Researcher: A tryptophan, with its broad aromatic ring, sits on a strand of our target, single-stranded DNA-binding protein from Pterygota. The target sequence is: MFSSVAKTLLRNGTYRSYCTDPSRIEKTVNSVTLLGRVGADPQRRGNEDHPVVMFSVATHSNYKYESGDWMQKTDWHRVVVFKPGLRDAVMSYLKKGQRTMITGKITYGEITDQEGKQRGTCSIIADDVIFLQS

The starting nanobody is: ELQLVESGGGLVQAGGSLTVSCAASGFTISDDAMGWSRQAPGKERELVAGIYFGGYTDYADTVKGRFTISRDNAKNTLYLQMNSLKPEDTAMYYCARLEPDLEIMRPTPDYWGQGTQVTVSG

In silico complex, binder last:
């Protein structure tokens, strides 16, 4: 694939910063990849001016107790989709229980519950959603 | 109509074992996340075991290593095998269908059975 070769050549390029300003903002990366199963059918949220599609992805891990026994743990991740074409694809093709791979970035927020208490939230803003065979 | 019917509860001696079961009708349990919750007198209901898509499981810390959740898809039945029972395990045990809550991002029961009583003496 020609684009794959071009990508490789661009990666071999060398970049050096010639400005050493202590106040310059450091480069950062925010990149998340999840592979898991969809928890419930995706939902449209927001409004006509700010449409969004949301769903959950479950991932599983094993961890070892100090006793040597192995246990499983399941974590649920909120995935938020803003990209118009991707929103439509997710609503059309992604279903509860289906395997999917999400690439995107993590964000944090807060919600206030009915009692006025602040609760932290965590969301994955999807760059891509890959539909996998079940 | 959806139904979850628990059975198999009873009185058991501390250190003993018991299996409770839950017959589901109106939906296919293999297509959903399922779990067992319990409520002891004067305490809040707590989820003690969950089974998810792909057969993955998890457990509350208080029961890890002692309880095993499973399901028989042909019988549409959920099970909880409880070993090394303690008096603290005395509770009404409820079968539940679980749905992820997009606000708090944890499995939340959206349907419950009537429960089966487990009493551990000693």
């Amino acid at each position: 694939m020609f684009s794959s070769v071009a990508k490789t050549l661009l990666r071999n390029g060398t970049y050096r910063s010639y400005c050493t300003d202590p106040s310059r903002i450091e480069k950062t990366v925010n990149s998340v990849t999840l592979l898991g199963r969809v928890g419930a059918d995706p939902q449209r949220r927001g409004n006509e001016d700010h449409p969004v599609v949301m769903f959950s992805v479950a991932t599983h891990s094993n961890y070892k107790y100090e006793s040597g026994d192995w246990m499983q743990k399941t974590d649920w991740h909120r995935v938020v989709v803003f990209k118009p074409g991707l929103r439509d694809a997710v609503m059309s093709y992604l279903k509860k229980g289906q395997r999917t791979m999400i690439t995107g970035k993590i964000t944090y927020g807060e919600i206030t519950d009915q009692e006025g208490k602040q609760r932290g939230t965590c969301s994955i803003i999807a760059d891509d959603v890959i539909f996998l065979q079940s | 109509e959806l139904q979850l019917v628990e059975s198999g509860g009873g009185l058991v001696q501390a250190g003993g074992s018991l299996t409770v079961s839950c017959a589901a009708s109106g939906f296919t349990i293999s297509d959903d996340a399922m779990g067992w919750s319990r409520q002891a007198p004067g305490k809040e209901r707590e989820l003690v075991a969950g089974i998810y898509f792909g057969g993955y499981t998890d457990y509350a810390d208080t029961v890890k290593g002692r309880f095993t959740i499973s399901r028989d898809n042909a019988k549409n039945t959920l099970y909880l095998q409880m070993n090394s029972l303690k008096p603290e395990d005395t509770a009404m045990y409820y079968c539940a269908r679980l749905e992820p809550d997009l606000e708090i991002m944890r499995p939340t029961p959206d349907y419950w059975g009537q429960g089966t009583q487990v009493t551990v003496s000693g």

Modeller: That residue is Trp76, numbering each chain sequentially rather than by an antibody scheme. Every structure and outcome here comes from computation, not from an assay.

Researcher: The first round edits binder methionine 105 to phenylalanine, in CDR3. What happens?

Modeller: The starting nanobody has no reliable placement, so methionine's partners are unknown. Computed binding goes down. The variant is also unplaced, leaving no contacts to explain why.

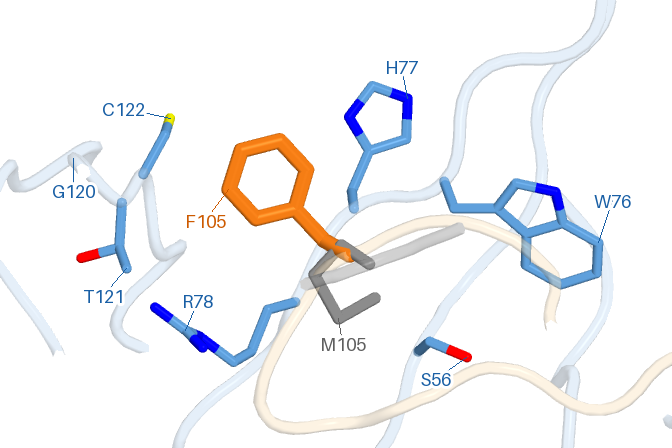
Methionine 105 to phenylalanine, with the old side chain gray, the new one orange, and target residues including Trp76 and Arg78 blue. Dashes in these pictures mark polar contacts in a single prediction; a bond that most other predictions lack is treated as absent in the text.

Researcher: And arginine 106 to glycine, next door?

Modeller: Arginine's partners are equally uncertain. The edit is predicted to be deleterious, again without a dependable pose to interpret.

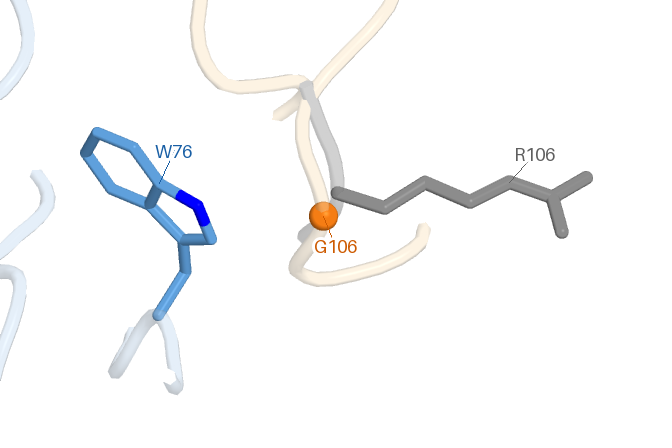
Arginine 106 to glycine, with target Trp76.

Researcher: What about threonine 57 to serine in CDR2, together with proline 100 to phenylalanine in CDR3?

Modeller: Neither original residue has assignable contacts. Computed binding goes up sharply, making this the running best. The nanobody now settles into place: its Ser57 hydrogen-bonds to target Gln72 through backbone and side chain, while its Phe100 lies against target Gly39, Ser56 and Trp76. The ring plausibly fills space beside the two small residues, but this round cannot divide the credit.

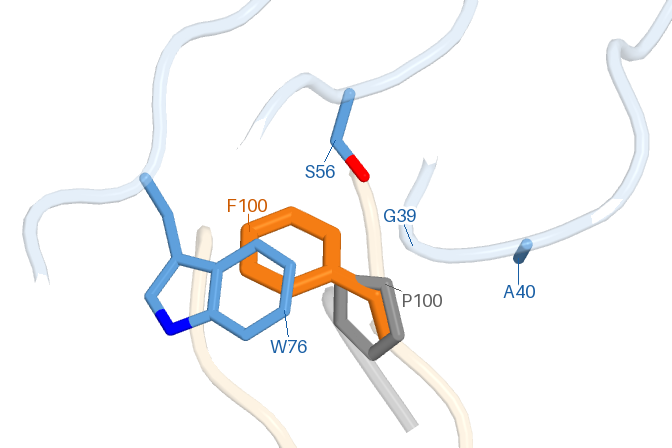
Proline 100 to phenylalanine, with target Gly39, Ser56 and Trp76.

Researcher: How does binder tyrosine 56 to glycine fare?

Modeller: This CDR2 tyrosine rests against target His60 and Gln72. Its replacement is predicted to be beneficial and carries forward. Glycine only grazes those residues and target Thr74, but binder Ser57 gains a backbone hydrogen bond to Thr74. Losing the bulk may let the loop sit closer.

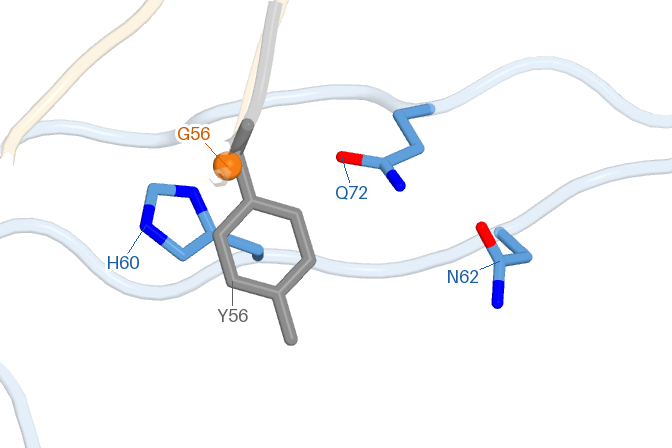
Tyrosine 56 to glycine, with target His60 and Gln72.

Researcher: What does methionine 105 to alanine do?

Modeller: Methionine now lies across target Trp76, His77 and Arg78. Computed binding goes down steeply. Alanine just brushes Trp76 and Arg78, probably too short to cover this patch, and binder Glu99 loses its salt bridge to target Lys96.

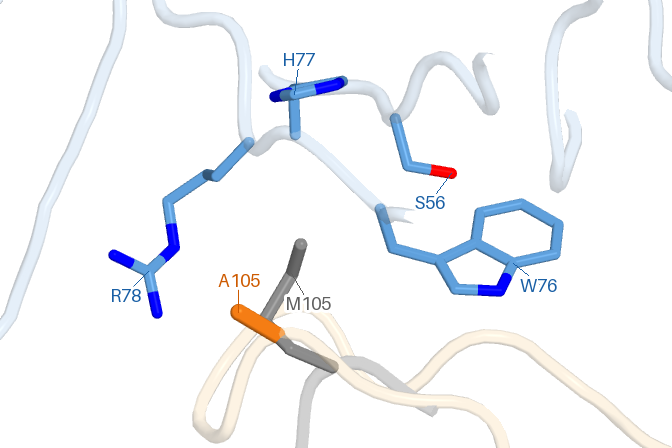
Methionine 105 to alanine, with target Trp76, His77 and Arg78.

Researcher: And phenylalanine 100 to tyrosine?

Modeller: Phenylalanine contacts target Gly39, Ser56 and Trp76. The edit is predicted to be strongly deleterious. Tyrosine keeps those partners, but binder Leu102 leaves target Ser56, and binder Met105 leaves Trp76. Accommodating the hydroxyl may displace the rest of CDR3.

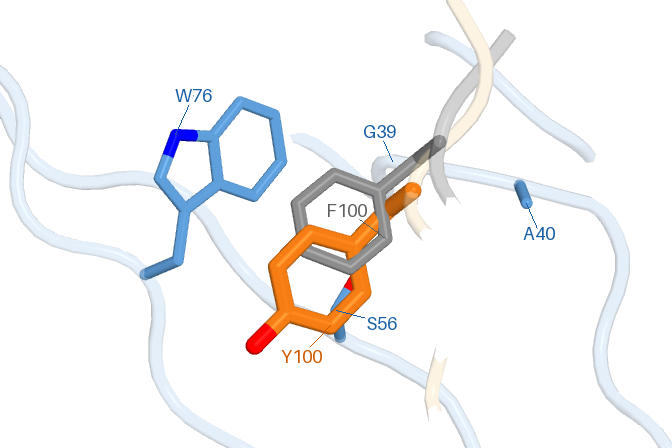
Phenylalanine 100 to tyrosine, with target Gly39, Ser56 and Trp76.

Researcher: What about phenylalanine 100 to proline, the starting residue?

Modeller: That removes the same ring from the same patch. Computed binding goes down greatly, and the nanobody's placement becomes uncertain. Binder Ser57 is still present, so it cannot hold this pose without Phe100.

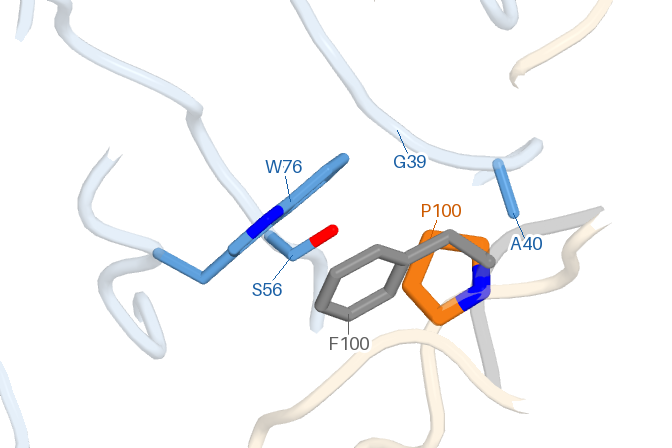
Phenylalanine 100 to proline, with target Gly39, Ser56 and Trp76.

Researcher: How about leucine 102 to tryptophan with methionine 105 to aspartate, both in CDR3?

Modeller: Leucine touches target Gln43, Phe55 and Ser56; methionine covers target Trp76 through Arg78. The pair is predicted to be deleterious. Tryptophan meets target Gln43, Met54, Phe55 and Arg78, and aspartate forms salt bridges with target Arg78 and Arg119. However, binder Phe100 loses target Gly39, and binder Glu103 loses its salt bridge to target Arg45. The new charge pairs may not repay the lost packing, though neither edit is isolated.

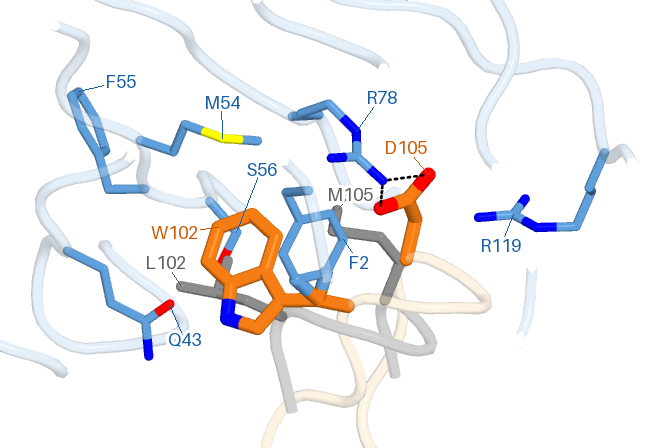
Leucine 102 to tryptophan and methionine 105 to aspartate, with target Phe55, Arg78 and Arg119.

Researcher: What comes of binder glycine 56 to glutamate?

Modeller: Glycine lightly touches target His60, Gln72 and Thr74. Computed binding goes down. Glutamate leans on His60, but binder Ser57 loses its backbone bond to Thr74. That bond is also absent with tyrosine, suggesting it needs glycine's small size or flexibility.

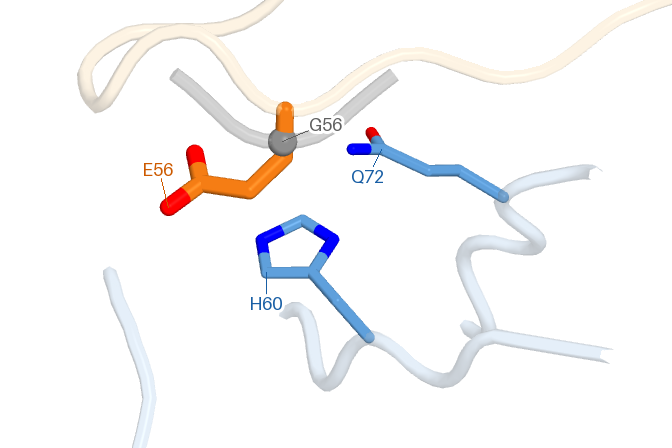
Glycine 56 to glutamate, with target His60 and Gln72.

Researcher: And leucine 102 to glutamine with proline 107 to leucine, also in CDR3?

Modeller: Leucine 102 sits against target Gln43, Phe55 and Ser56, and proline against target Trp76. Together the edits send computed binding down. Glutamine hydrogen-bonds to the backbone of target Asp41 and contacts target Met54 and Phe55, while the new leucine keeps Trp76. Binder Asp58 loses target Thr74, which may contribute, but the blame cannot be apportioned.

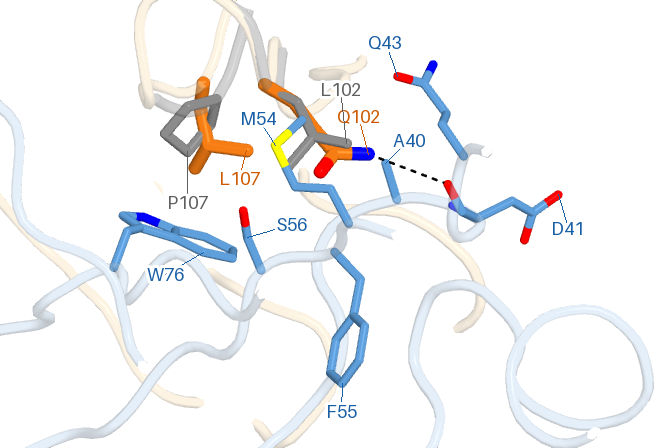
Leucine 102 to glutamine and proline 107 to leucine, with target Asp41, Phe55 and Trp76.

Researcher: What about leucine 102 to valine?

Modeller: Leucine again starts against target Gln43, Phe55 and Ser56. Valine is predicted to be strongly deleterious. Of those partners it keeps only Phe55, though it adds a backbone hydrogen bond to target Arg78. It probably lacks the reach, since designs with the longer glutamine or tryptophan suffer less.

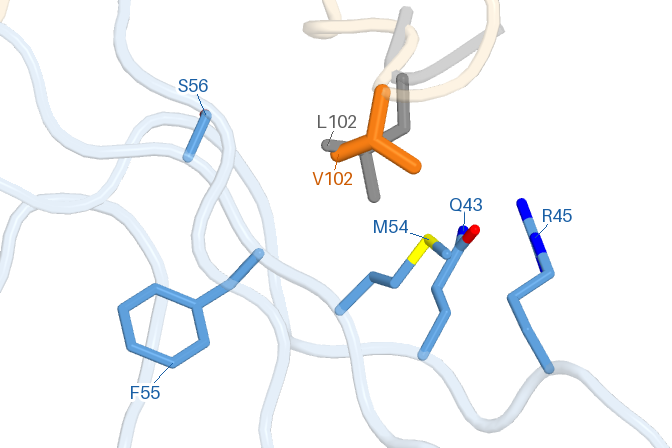
Leucine 102 to valine, with target Gln43, Phe55 and Ser56.

Researcher: How does aspartate 58 to threonine fare in CDR2?

Modeller: Aspartate lies against target Lys73 and Thr74. Computed binding goes down sharply. Threonine retains only Thr74; a negative charge near the lysine may matter, although no salt bridge is modelled.

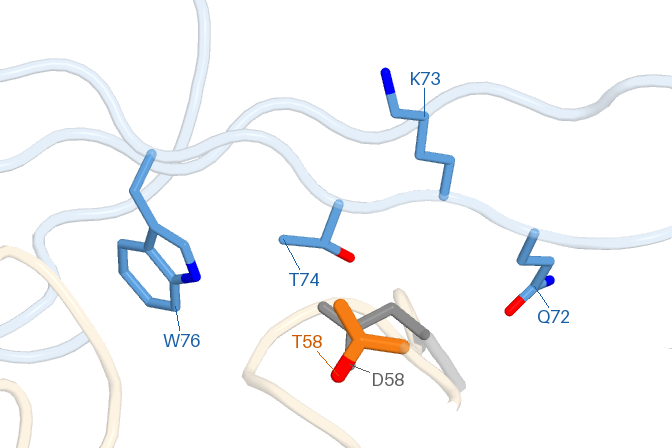
Aspartate 58 to threonine, with target Lys73 and Thr74.

Researcher: And glutamate 99 to tryptophan in CDR3?

Modeller: Glutamate forms a salt bridge with target Lys96. The edit is predicted to be severely deleterious, and no trustworthy pose remains. Lost charge, added bulk or both could be responsible.

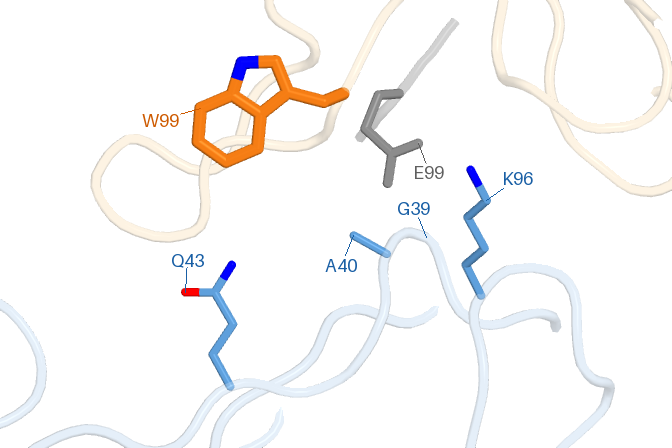
Glutamate 99 to tryptophan, with target Gln43 and Lys96.

Researcher: What does proline 107 to leucine do alone?

Modeller: Proline rests on target Trp76. Computed binding goes down. Leucine preserves that contact, but binder Phe53 loses target Arg37. Proline's rigidity may help position the nanobody.

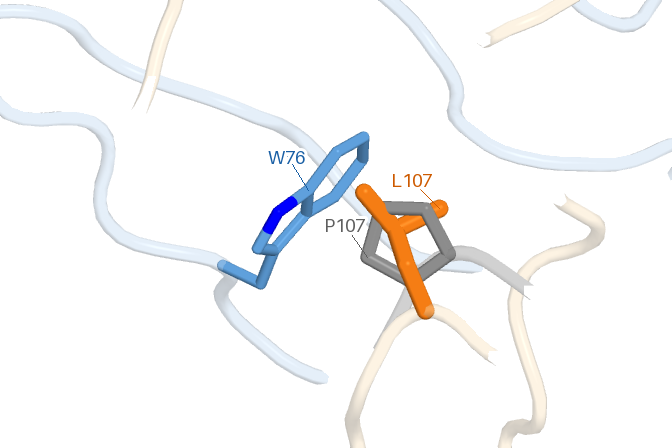
Proline 107 to leucine, with target Trp76.

Researcher: What about methionine 105 to phenylalanine on the running best?

Modeller: Methionine spans target Trp76, His77 and Arg78. Computed binding goes up, and the edit is kept. Phenylalanine holds those partners and takes over target Ser56 from binder Leu102, its flat ring probably covering the strands more fully. The same edit lowers computed binding in the first round, so its value seems to depend on an established pose.

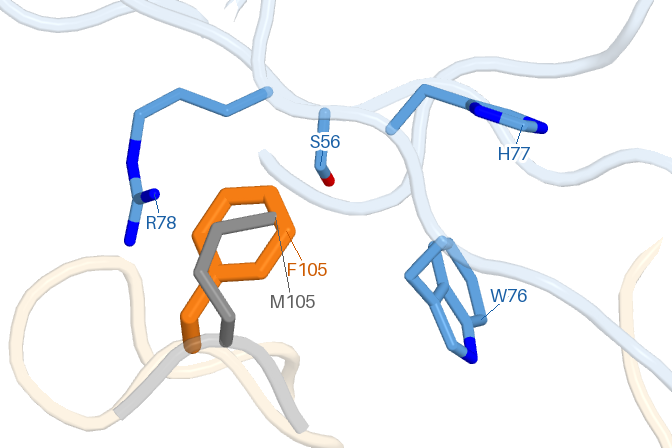
Methionine 105 to phenylalanine, with target Ser56, Trp76, His77 and Arg78.

Researcher: And proline 107 to glutamine?

Modeller: Proline still touches target Trp76. Glutamine is predicted to be highly deleterious, leaving the nanobody without a reliable placement. It presumably sacrifices both rigidity and nonpolar contact, whereas leucine retains the latter.

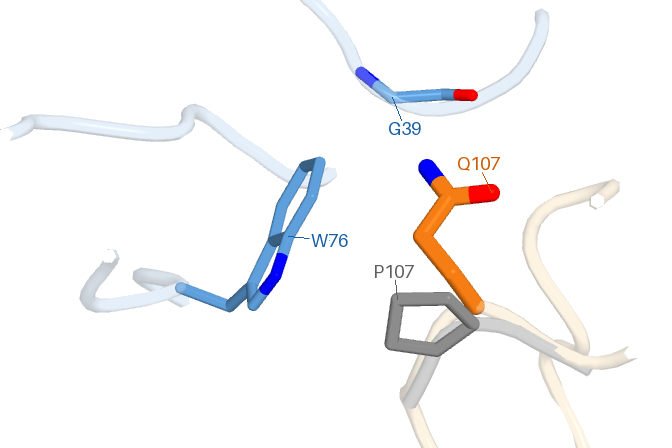
Proline 107 to glutamine, laid onto the earlier design's pose, with target Gly39 and Trp76.

Researcher: How does phenylalanine 105 to proline fare?

Modeller: The ring covers target Ser56, Trp76, His77 and Arg78. Computed binding goes down steeply. Proline reaches only Arg78, and binder Tyr52 loses target His60. As with alanine, lost coverage is the likely cause, despite new backbone hydrogen bonds from binder Leu102 and Glu103 to Arg78.

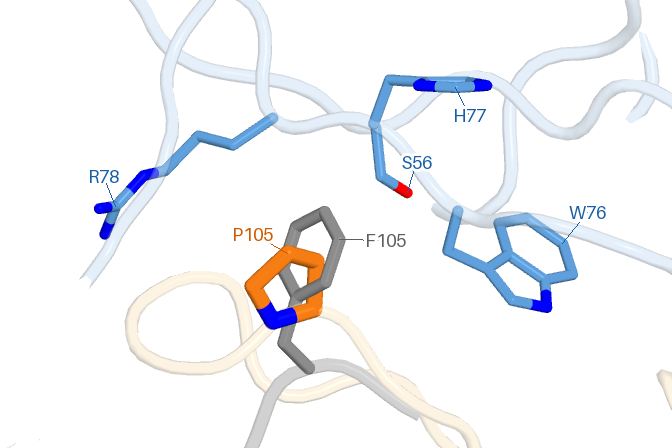
Phenylalanine 105 to proline, with target Ser56, Trp76, His77 and Arg78.

Researcher: Which design is best overall?

Modeller: The one carrying tyrosine 56 to glycine, threonine 57 to serine, proline 100 to phenylalanine and methionine 105 to phenylalanine. Its interface is confidently modelled, and its computed binding is far above the starting nanobody's. Its sequence is: ELQLVESGGGLVQAGGSLTVSCAASGFTISDDAMGWSRQAPGKERELVAGIYFGGGSDYADTVKGRFTISRDNAKNTLYLQMNSLKPEDTAMYYCARLEFDLEIFRPTPDYWGQGTQVTVSG

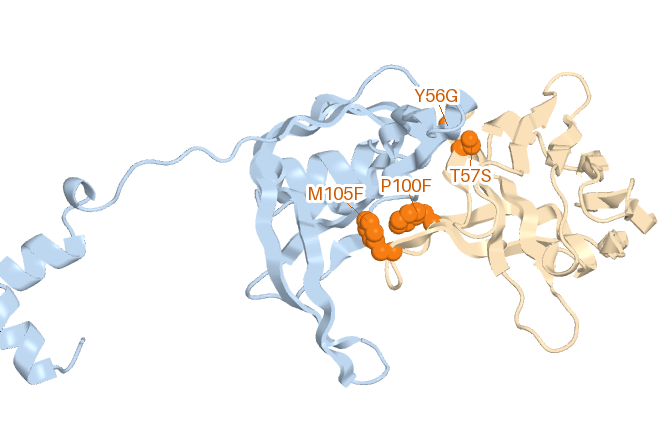
The final complex, with the target pale blue, the binder pale orange and side chains that differ from the start as orange spheres.

Researcher: So what does this target want from a binder?

Modeller: The predictions favor aromatic and nonpolar side chains around target Trp76, supplied by binder Phe100, Phe105, Pro107 and the unedited Tyr52, with binder Leu102 reaching target Gln43 and Phe55. In CDR2 they favor glycine at 56, apparently freeing Ser57 to bond with target Thr74 as well as Gln72, and aspartate at 58. Glutamate is preferred to tryptophan at binder 99, while the untested binder Asp32 and Glu103 pair with target Lys96 and Arg45, respectively.

On the binder, the predictions disfavor a hydroxyl or loss of the aromatic ring at 100, short side chains at 102 or 105, bulk at 56, and replacing proline at 107. Extra hydrogen bonds or salt bridges do not appear to compensate for lost packing around the target's tryptophan.